Minibinder variants against a DUF309 domain-containing protein

An asparagine set among aromatic side chains marks this site on a DUF309 domain-containing protein from Chloroflexota. The surface is mostly helical and also carries several charged residues. The binder has 66 residues and meets it mainly through its second helix. All structures and binding outcomes here are computer predictions, not measurements.

Target sequence: MAEQLQFDLIAAHKFFSADNFDKTWEYIEKEDRSHDDNLNMLHASIASLWHWSQREDATPKNLSVGYWQVSRVFSLIGQPEIARMYGLLALKHAETLEPFYKGYAYESLARAEALANNRVVTKHYLEKAHEMVSRTANEEDRRLLSKDLETIR

Starting binder, the first lead: MTYAERLYQALLEQVEKQPSAAAAFAYIEKTLRRIKFQAIFGHLSEEELARVLRRIRDRIRRAARQ

Here is the predicted structure of the unmutated complex.
Amino acid sequence: MAEQLQFDLIAAHKFFSADNFDKTWEYIEKEDRSHDDNLNMLHASIASLWHWSQREDATPKNLSVGYWQVSRVFSLIGQPEIARMYGLLALKHAETLEPFYKGYAYESLARAEALANNRVVTKHYLEKAHEMVSRTANEEDRRLLSKDLETIR
Amino acid sequence: MTYAERLYQALLEQVEKQPSAAAAFAYIEKTLRRIKFQAIFGHLSEEELARVLRRIRDRIRRAARQ
């Protein structure tokens, strides 16, 4: 057993912020998630984000992507109001980022509002996201974002 | 082993399970968003990621020529 555990808190935050992000993806991509899978997915996404928030080396890009993932998780479990809150946080931290990341923040907001059946607001965020697609120089990145946007109904 | 090399080996494992080169390319395309965001989360630079993706795609192309 661990008789004299010495935890490097910096290394722990670094490890768990990334590890829980990866675990969240495994749940997101799982077919036919159980109730327990949904709970574990939610827990991993929040743990990832919280550990990022404790890191001195966190960048706006890291935080924006972390908030985006949490927003997606809340949409997946049917909580559009909370998904909107995290989508707004993703957008806030994308303020100075490349169009690709700002576009994904808008994608999360459009998805949340579509789930809430707010058609006018959904259309607004979809238009903003498509504007970011047009401003994204990398063709592969444009395809990725466009493909996700096509799934929003 | 570096994160980049672990990522390449993980991709190669899944690619080798695919029944054709077309299916292997489709697998890469399907997982691209996840891989990009995982790399961005501090494990790889965008250049390192581009290099890993080029390497796995080249491997698929070489296998297809057999």

1. Leu32Phe is predicted to be tolerated, with no gain. Both side chains rest against target Glu140 and Leu144 from helix 2, so the larger ring finds no new partner. Binder Arg34 loses its salt bridge to target Glu29 at no evident cost. The starting design remains the current lead.

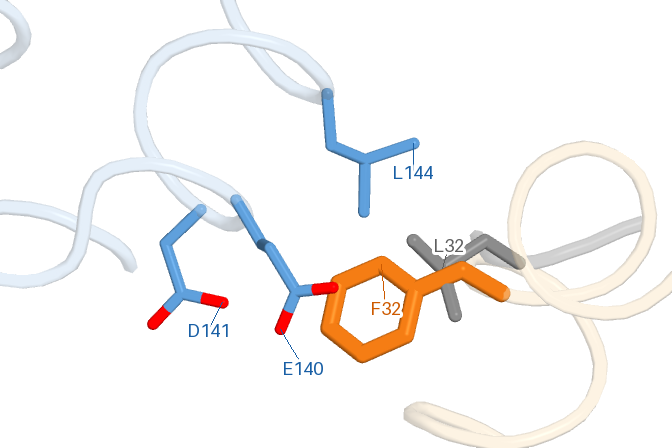
Leu32Phe beside target Glu140, Asp141 and Leu144, with the old side chain gray, the new one orange and target residues blue. Throughout, dashed lines are the polar contacts of just the one model drawn; the text follows the consensus of the predictions, so the two can differ.

2. Arg34Lys leaves predicted affinity about level and is not kept. Lysine, like arginine, lies against target Trp25 and pairs with target Glu29, suggesting that either long, positive side chain suits this helix 2 position.

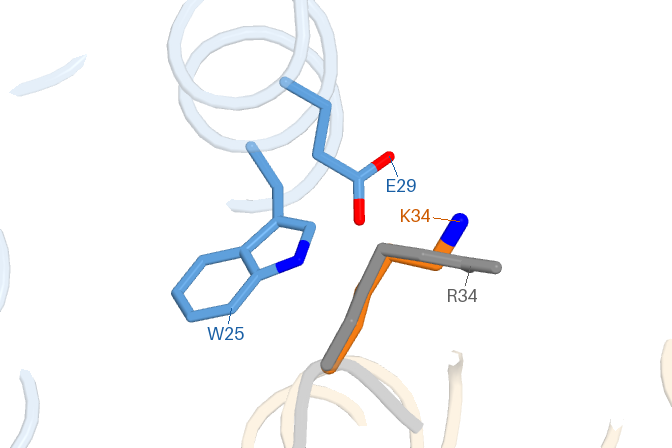
Arg34Lys with target Trp25 and Glu29.

3. With Phe41Gln, predicted affinity increases greatly. Near the end of helix 2, phenylalanine contacts target Phe21, Trp52, Asn62, Val65 and Gly66. Glutamine keeps all but Gly66 and hydrogen bonds to both the backbone and side chain of Asn62. Its amide probably satisfies polar groups that a ring can only cover, although contacts also shift elsewhere. This variant becomes the current lead.

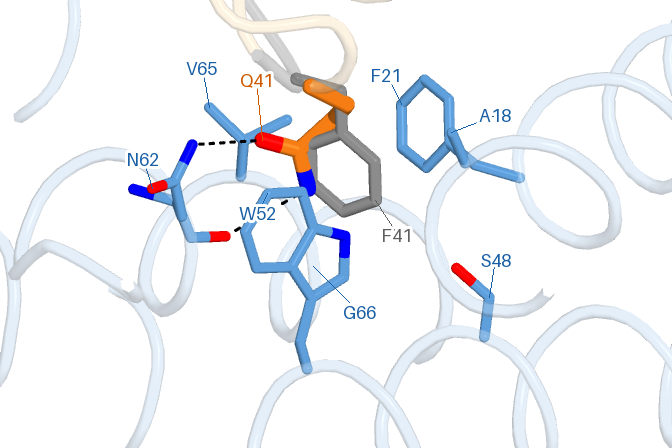
Phe41Gln among target Phe21, Trp52, Asn62 and Val65.

4. Gly42His is expected to help a great deal. Glycine at the end of helix 2 has no lasting contact, whereas histidine reaches target Ala18 and Asp22 and hydrogen bonds to the latter. Filling this space with a partner for the carboxylate plausibly explains the gain. A salt bridge also forms between binder Glu46 and target Lys61. The replacement is carried forward.

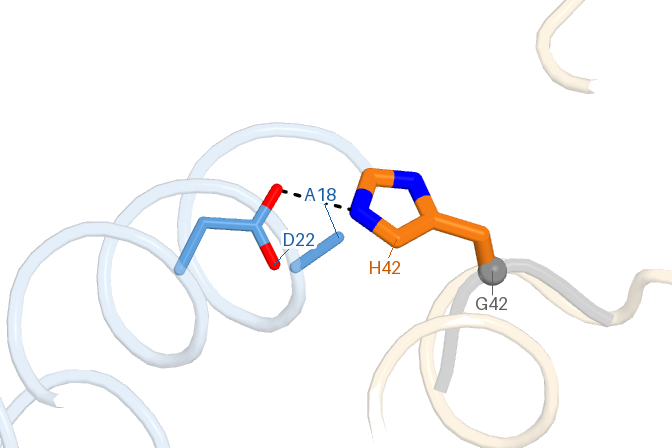
Gly42His with target Ala18 and Asp22.

5. Glu29Leu is predicted to be neutral and is set aside. In helix 2, binder Glu29 pairs with target Arg143 but sits near the like charge of target Glu140. Leucine only grazes target Leu144, and removing an attraction and a repulsion together may cancel out.

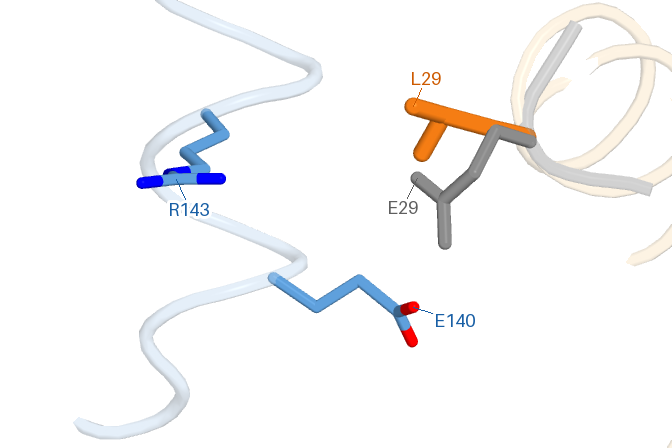
Glu29Leu with target Glu140 and Arg143.

6. Gln41Leu is predicted to be severely damaging. Leucine still fits against target Phe21, Trp52 and Val65, but its side chain cannot hydrogen bond to Asn62. As with phenylalanine, nonpolar contact seems a poor substitute for those bonds, so the current lead keeps Gln41.

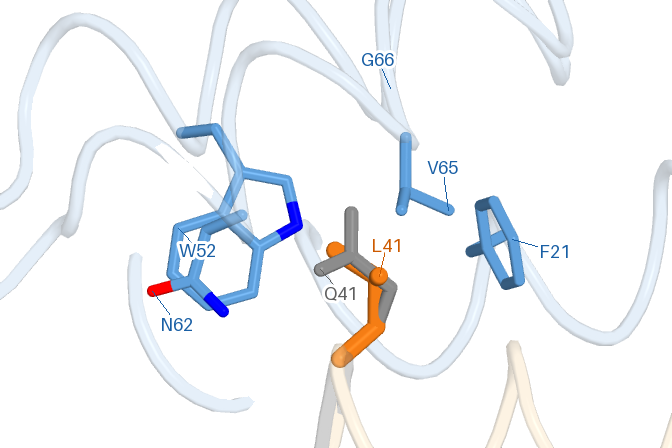
Gln41Leu among target Phe21, Trp52, Asn62 and Val65.

7. Glu29Asp makes little difference to predicted affinity and is not adopted. The shorter acid loses the salt bridge to target Arg143 while staying near target Glu140, which suggests that the bridge contributes little.

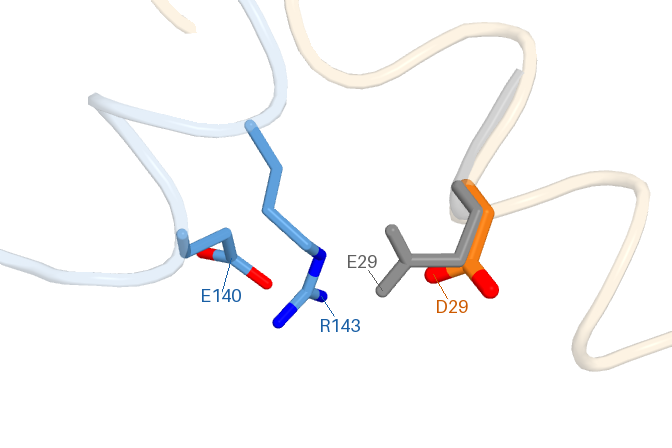
Glu29Asp with target Glu140 and Arg143.

8. Thr31His/Arg33Thr/Ile40Val, all in helix 2, is predicted to be advantageous. His31 hydrogen bonds to target Glu29, where threonine had no steady partner. Arg33 lay against target Trp25, Trp68 and Tyr104 and paired with Asp148, but was close to the positive target Arg72. Thr33 keeps only Tyr104, adding a hydrogen bond to it. Val40 gives up target Val65 while retaining Lys61, Tyr101 and a backbone hydrogen bond to Asn62. New bonds and relief of repulsion may both contribute, but no single replacement can be credited. All three enter the current lead.

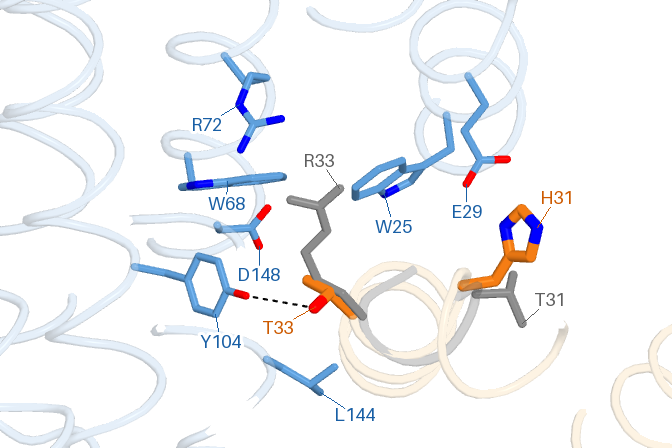
Arg33Thr and Thr31His with target Trp25, Glu29, Arg72, Tyr104 and Asp148.

9. Lys17Arg/Gln18Met/Glu29Ser is expected neither to help nor to hurt. Binder positions 17, in helix 1, and 18, in the following loop, have no stable target contact before or after. Ser29 trades the mixed charge interactions of glutamate for a faint touch on target Leu144. None is retained.

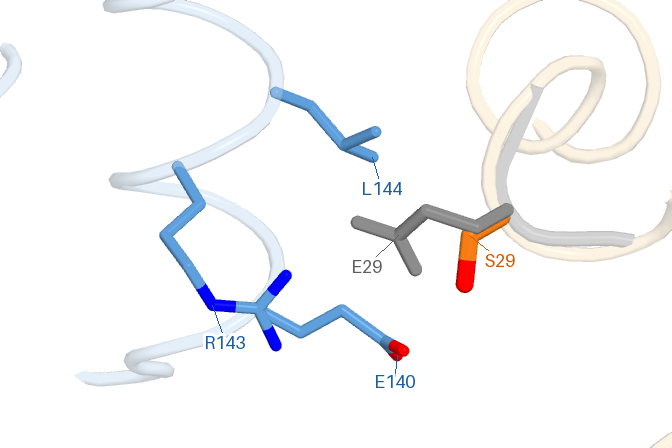
Glu29Ser with target Glu140, Arg143 and Leu144.

10. With Gln38Tyr, predicted affinity decreases. Glutamine in helix 2 contacts target Phe21 and hydrogen bonds to target Asp22, while tyrosine merely leans on Asp22. The bulky ring apparently cannot place its hydroxyl where the amide bonded. Binder Phe37 also loses target Phe100, and binder Glu46 its salt bridge. Gln38 stays.

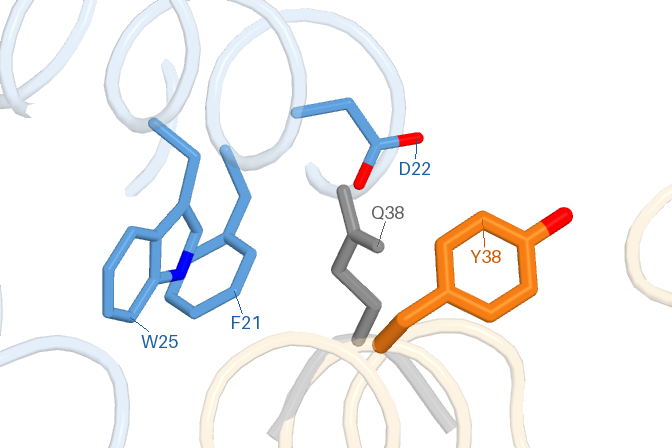
Gln38Tyr with target Phe21, Asp22 and Trp25.

11. Arg57Tyr, in helix 3, is predicted to be tolerated but brings no benefit and is dropped. A salt bridge to target Glu140 becomes a glancing contact, and binder Glu46 parts from target Lys61. Neither ion pair appears essential.

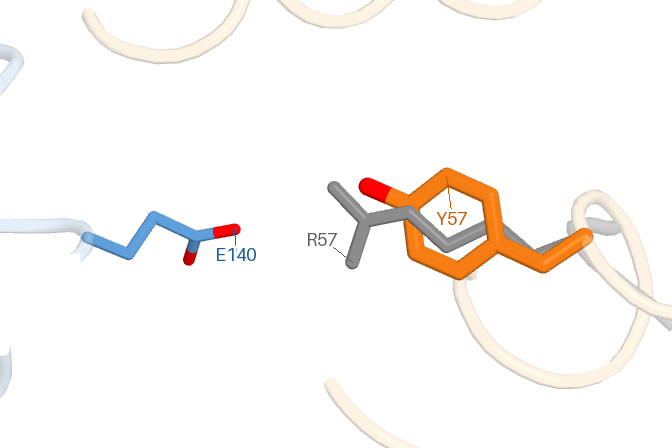
Arg57Tyr with target Glu140.

12. Leu32Tyr/Gln38Asn/Glu46Gln is expected to hurt. Tyr32 keeps the contacts with target Glu140 and Leu144. Asn38 still touches target Phe21 and bonds to Asp22 but sits less snugly against that acid, and Gln46 loses the pairing with target Lys61. The hydrogen bond from binder Thr33 to target Tyr104 also disappears. Shortening residue 38 may matter, but the effects cannot be separated. The current lead stands.

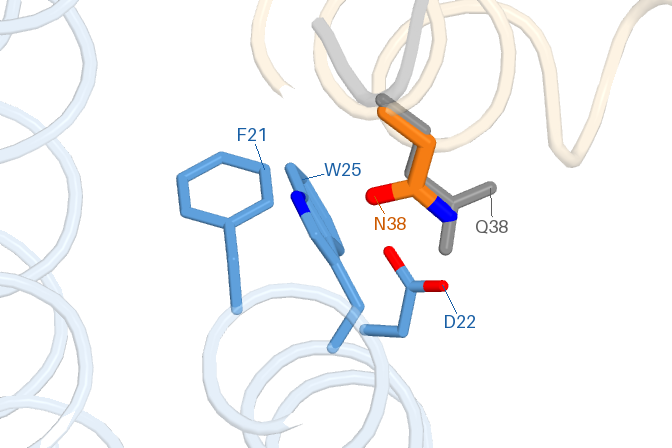
Gln38Asn with target Phe21, Asp22 and Trp25.

13. Glu29Asp, now made on the lead from variant 8, again leaves predicted affinity essentially unchanged. As before, aspartate stays near target Glu140 without pairing with Arg143, and it is not kept.

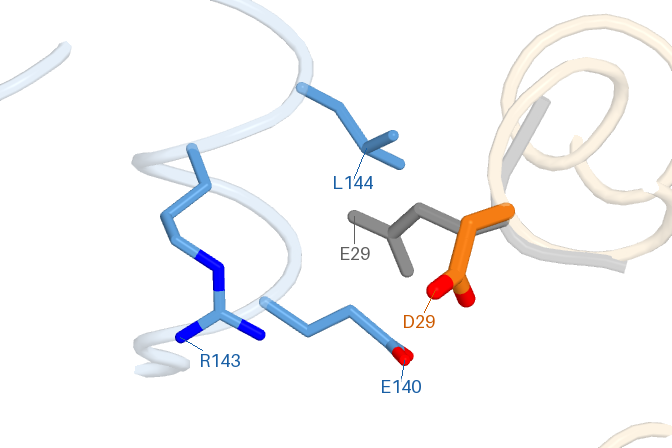
Glu29Asp with target Glu140, Arg143 and Leu144.

14. For Gln38Arg/Gln41Phe/His42Arg, predicted affinity decreases sharply. Arg38 forms a salt bridge with target Asp22 but leaves Phe21. Phe41 forfeits the hydrogen bonds to target Asn62, and Arg42 touches target Ala18 without holding Asp22. Variant 3 points to position 41 as a likely cause, though the other replacements may add to the loss. All are discarded.

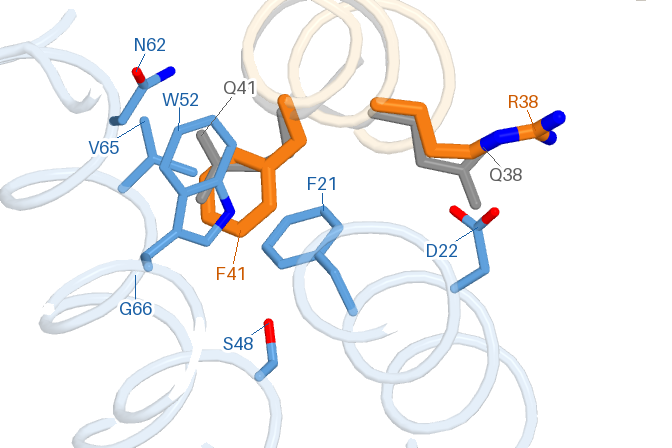
Gln41Phe and Gln38Arg with target Phe21, Asp22, Trp52 and Asn62.

15. Thr33Leu/His43Asp/Arg65Ala is predicted to be neutral overall. Leu33 exchanges a hydrogen bond for broader nonpolar contact with target Trp25, Trp68, Tyr104 and Leu144. In the loop after helix 2, His43 touched target Trp52 and Asp57 and bonded to Asn62; Asp43 instead pairs with target Arg55, near the like charge of Asp57. Binder position 65 has no steady contact either way. Gains and losses may offset each other, and the current lead is unchanged.

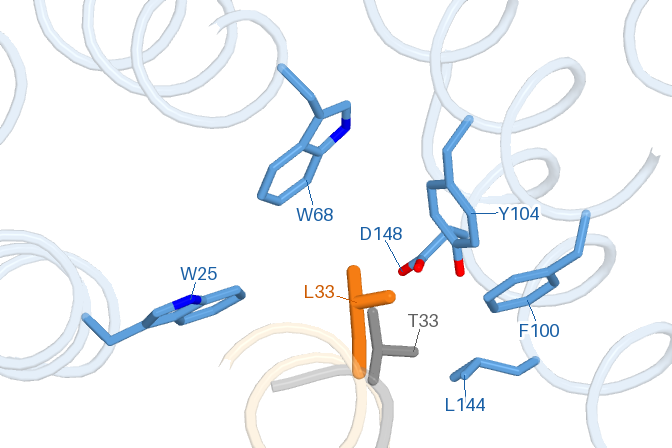
Thr33Leu among target Trp25, Trp68, Tyr104 and Leu144.

16. Glu29Ser alone is predicted to be tolerated, without improvement, and is not taken forward. Serine only brushes target Arg143 and Leu144, again suggesting that the glutamate's salt bridge is dispensable.

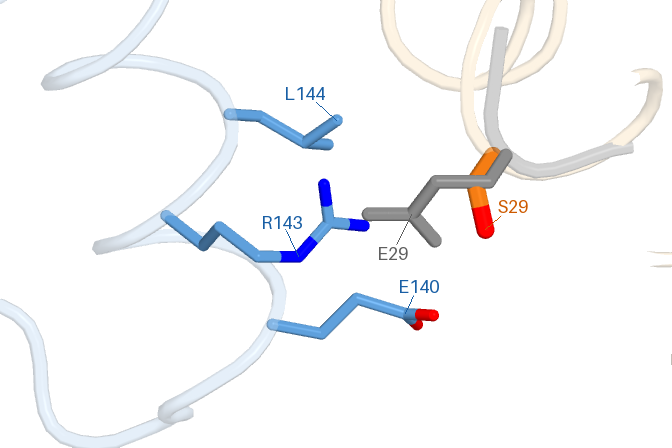
Glu29Ser beside target Glu140, Arg143 and Leu144.

17. Glu46Asp, in helix 3, has no appreciable effect on predicted affinity. The shorter side chain loses target Lys61 and remains near the negative target Glu98. As in variant 11, this ion pair seems to count for little. Glu46 stays.

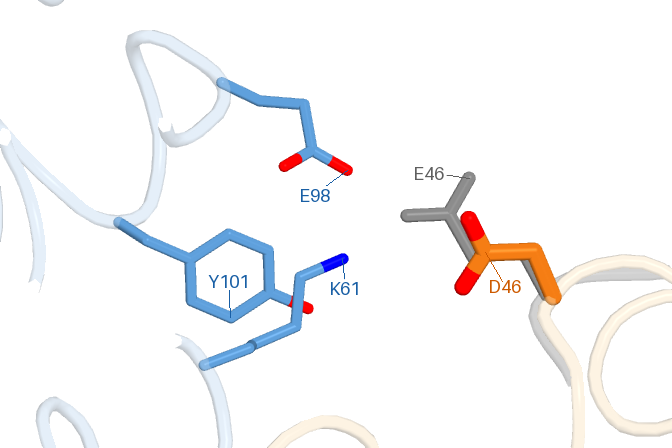
Glu46Asp with target Lys61, Glu98 and Tyr101.

18. His42Ile is predicted to be damaging and is rejected. Isoleucine scarcely reaches target Ala18 and loses Asp22, while binder Glu46 loses its salt bridge. Since that bridge appears dispensable, the missing fit and hydrogen bond of histidine are the likelier explanation.

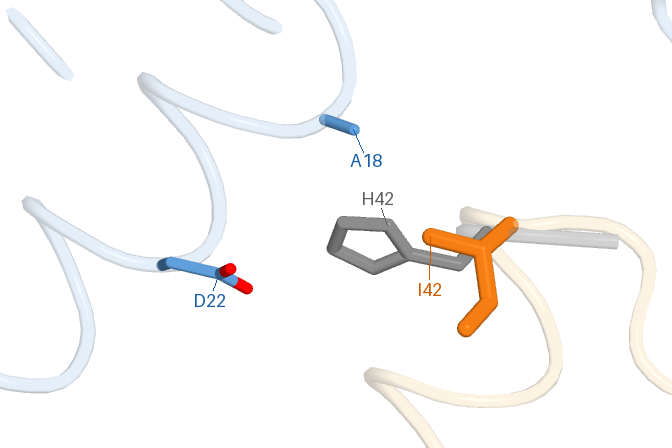
His42Ile with target Ala18 and Asp22.

The best design overall is variant 8, which carries Thr31His/Arg33Thr/Ile40Val/Phe41Gln/Gly42His. Its predicted binding is far better than that of the start, and its interface is modelled with confidence.

Final sequence: MTYAERLYQALLEQVEKQPSAAAAFAYIEKHLTRIKFQAVQHHLSEEELARVLRRIRDRIRRAARQ

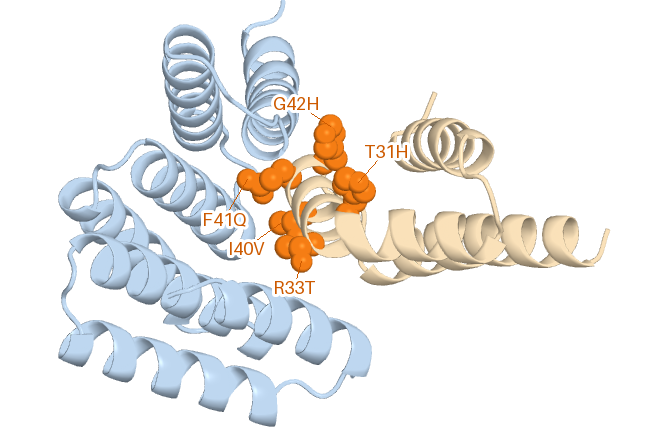
The final complex, with the target pale blue, the binder pale orange and side chains that differ from the start as orange spheres.

The predictions favor well-fitted hydrogen-bonding side chains at the end of binder helix 2: glutamine at 41 for target Asn62, and histidine at 42 and glutamine at 38 for target Asp22. Binder His31, Thr33 and Val40 are favored as a set. Binder Phe37 lies among the target's aromatic rings and binder Lys36 pairs with target Asp141, but neither is varied, so their importance is inferred from contacts alone.

Binder positions 29, 32, 34, 46 and 57 accept the single replacements tried, and adjusting their salt bridges brings no predicted gain. The choices to avoid are phenylalanine or leucine at 41, despite the aromatic surroundings, glycine or isoleucine at 42, and tyrosine at 38.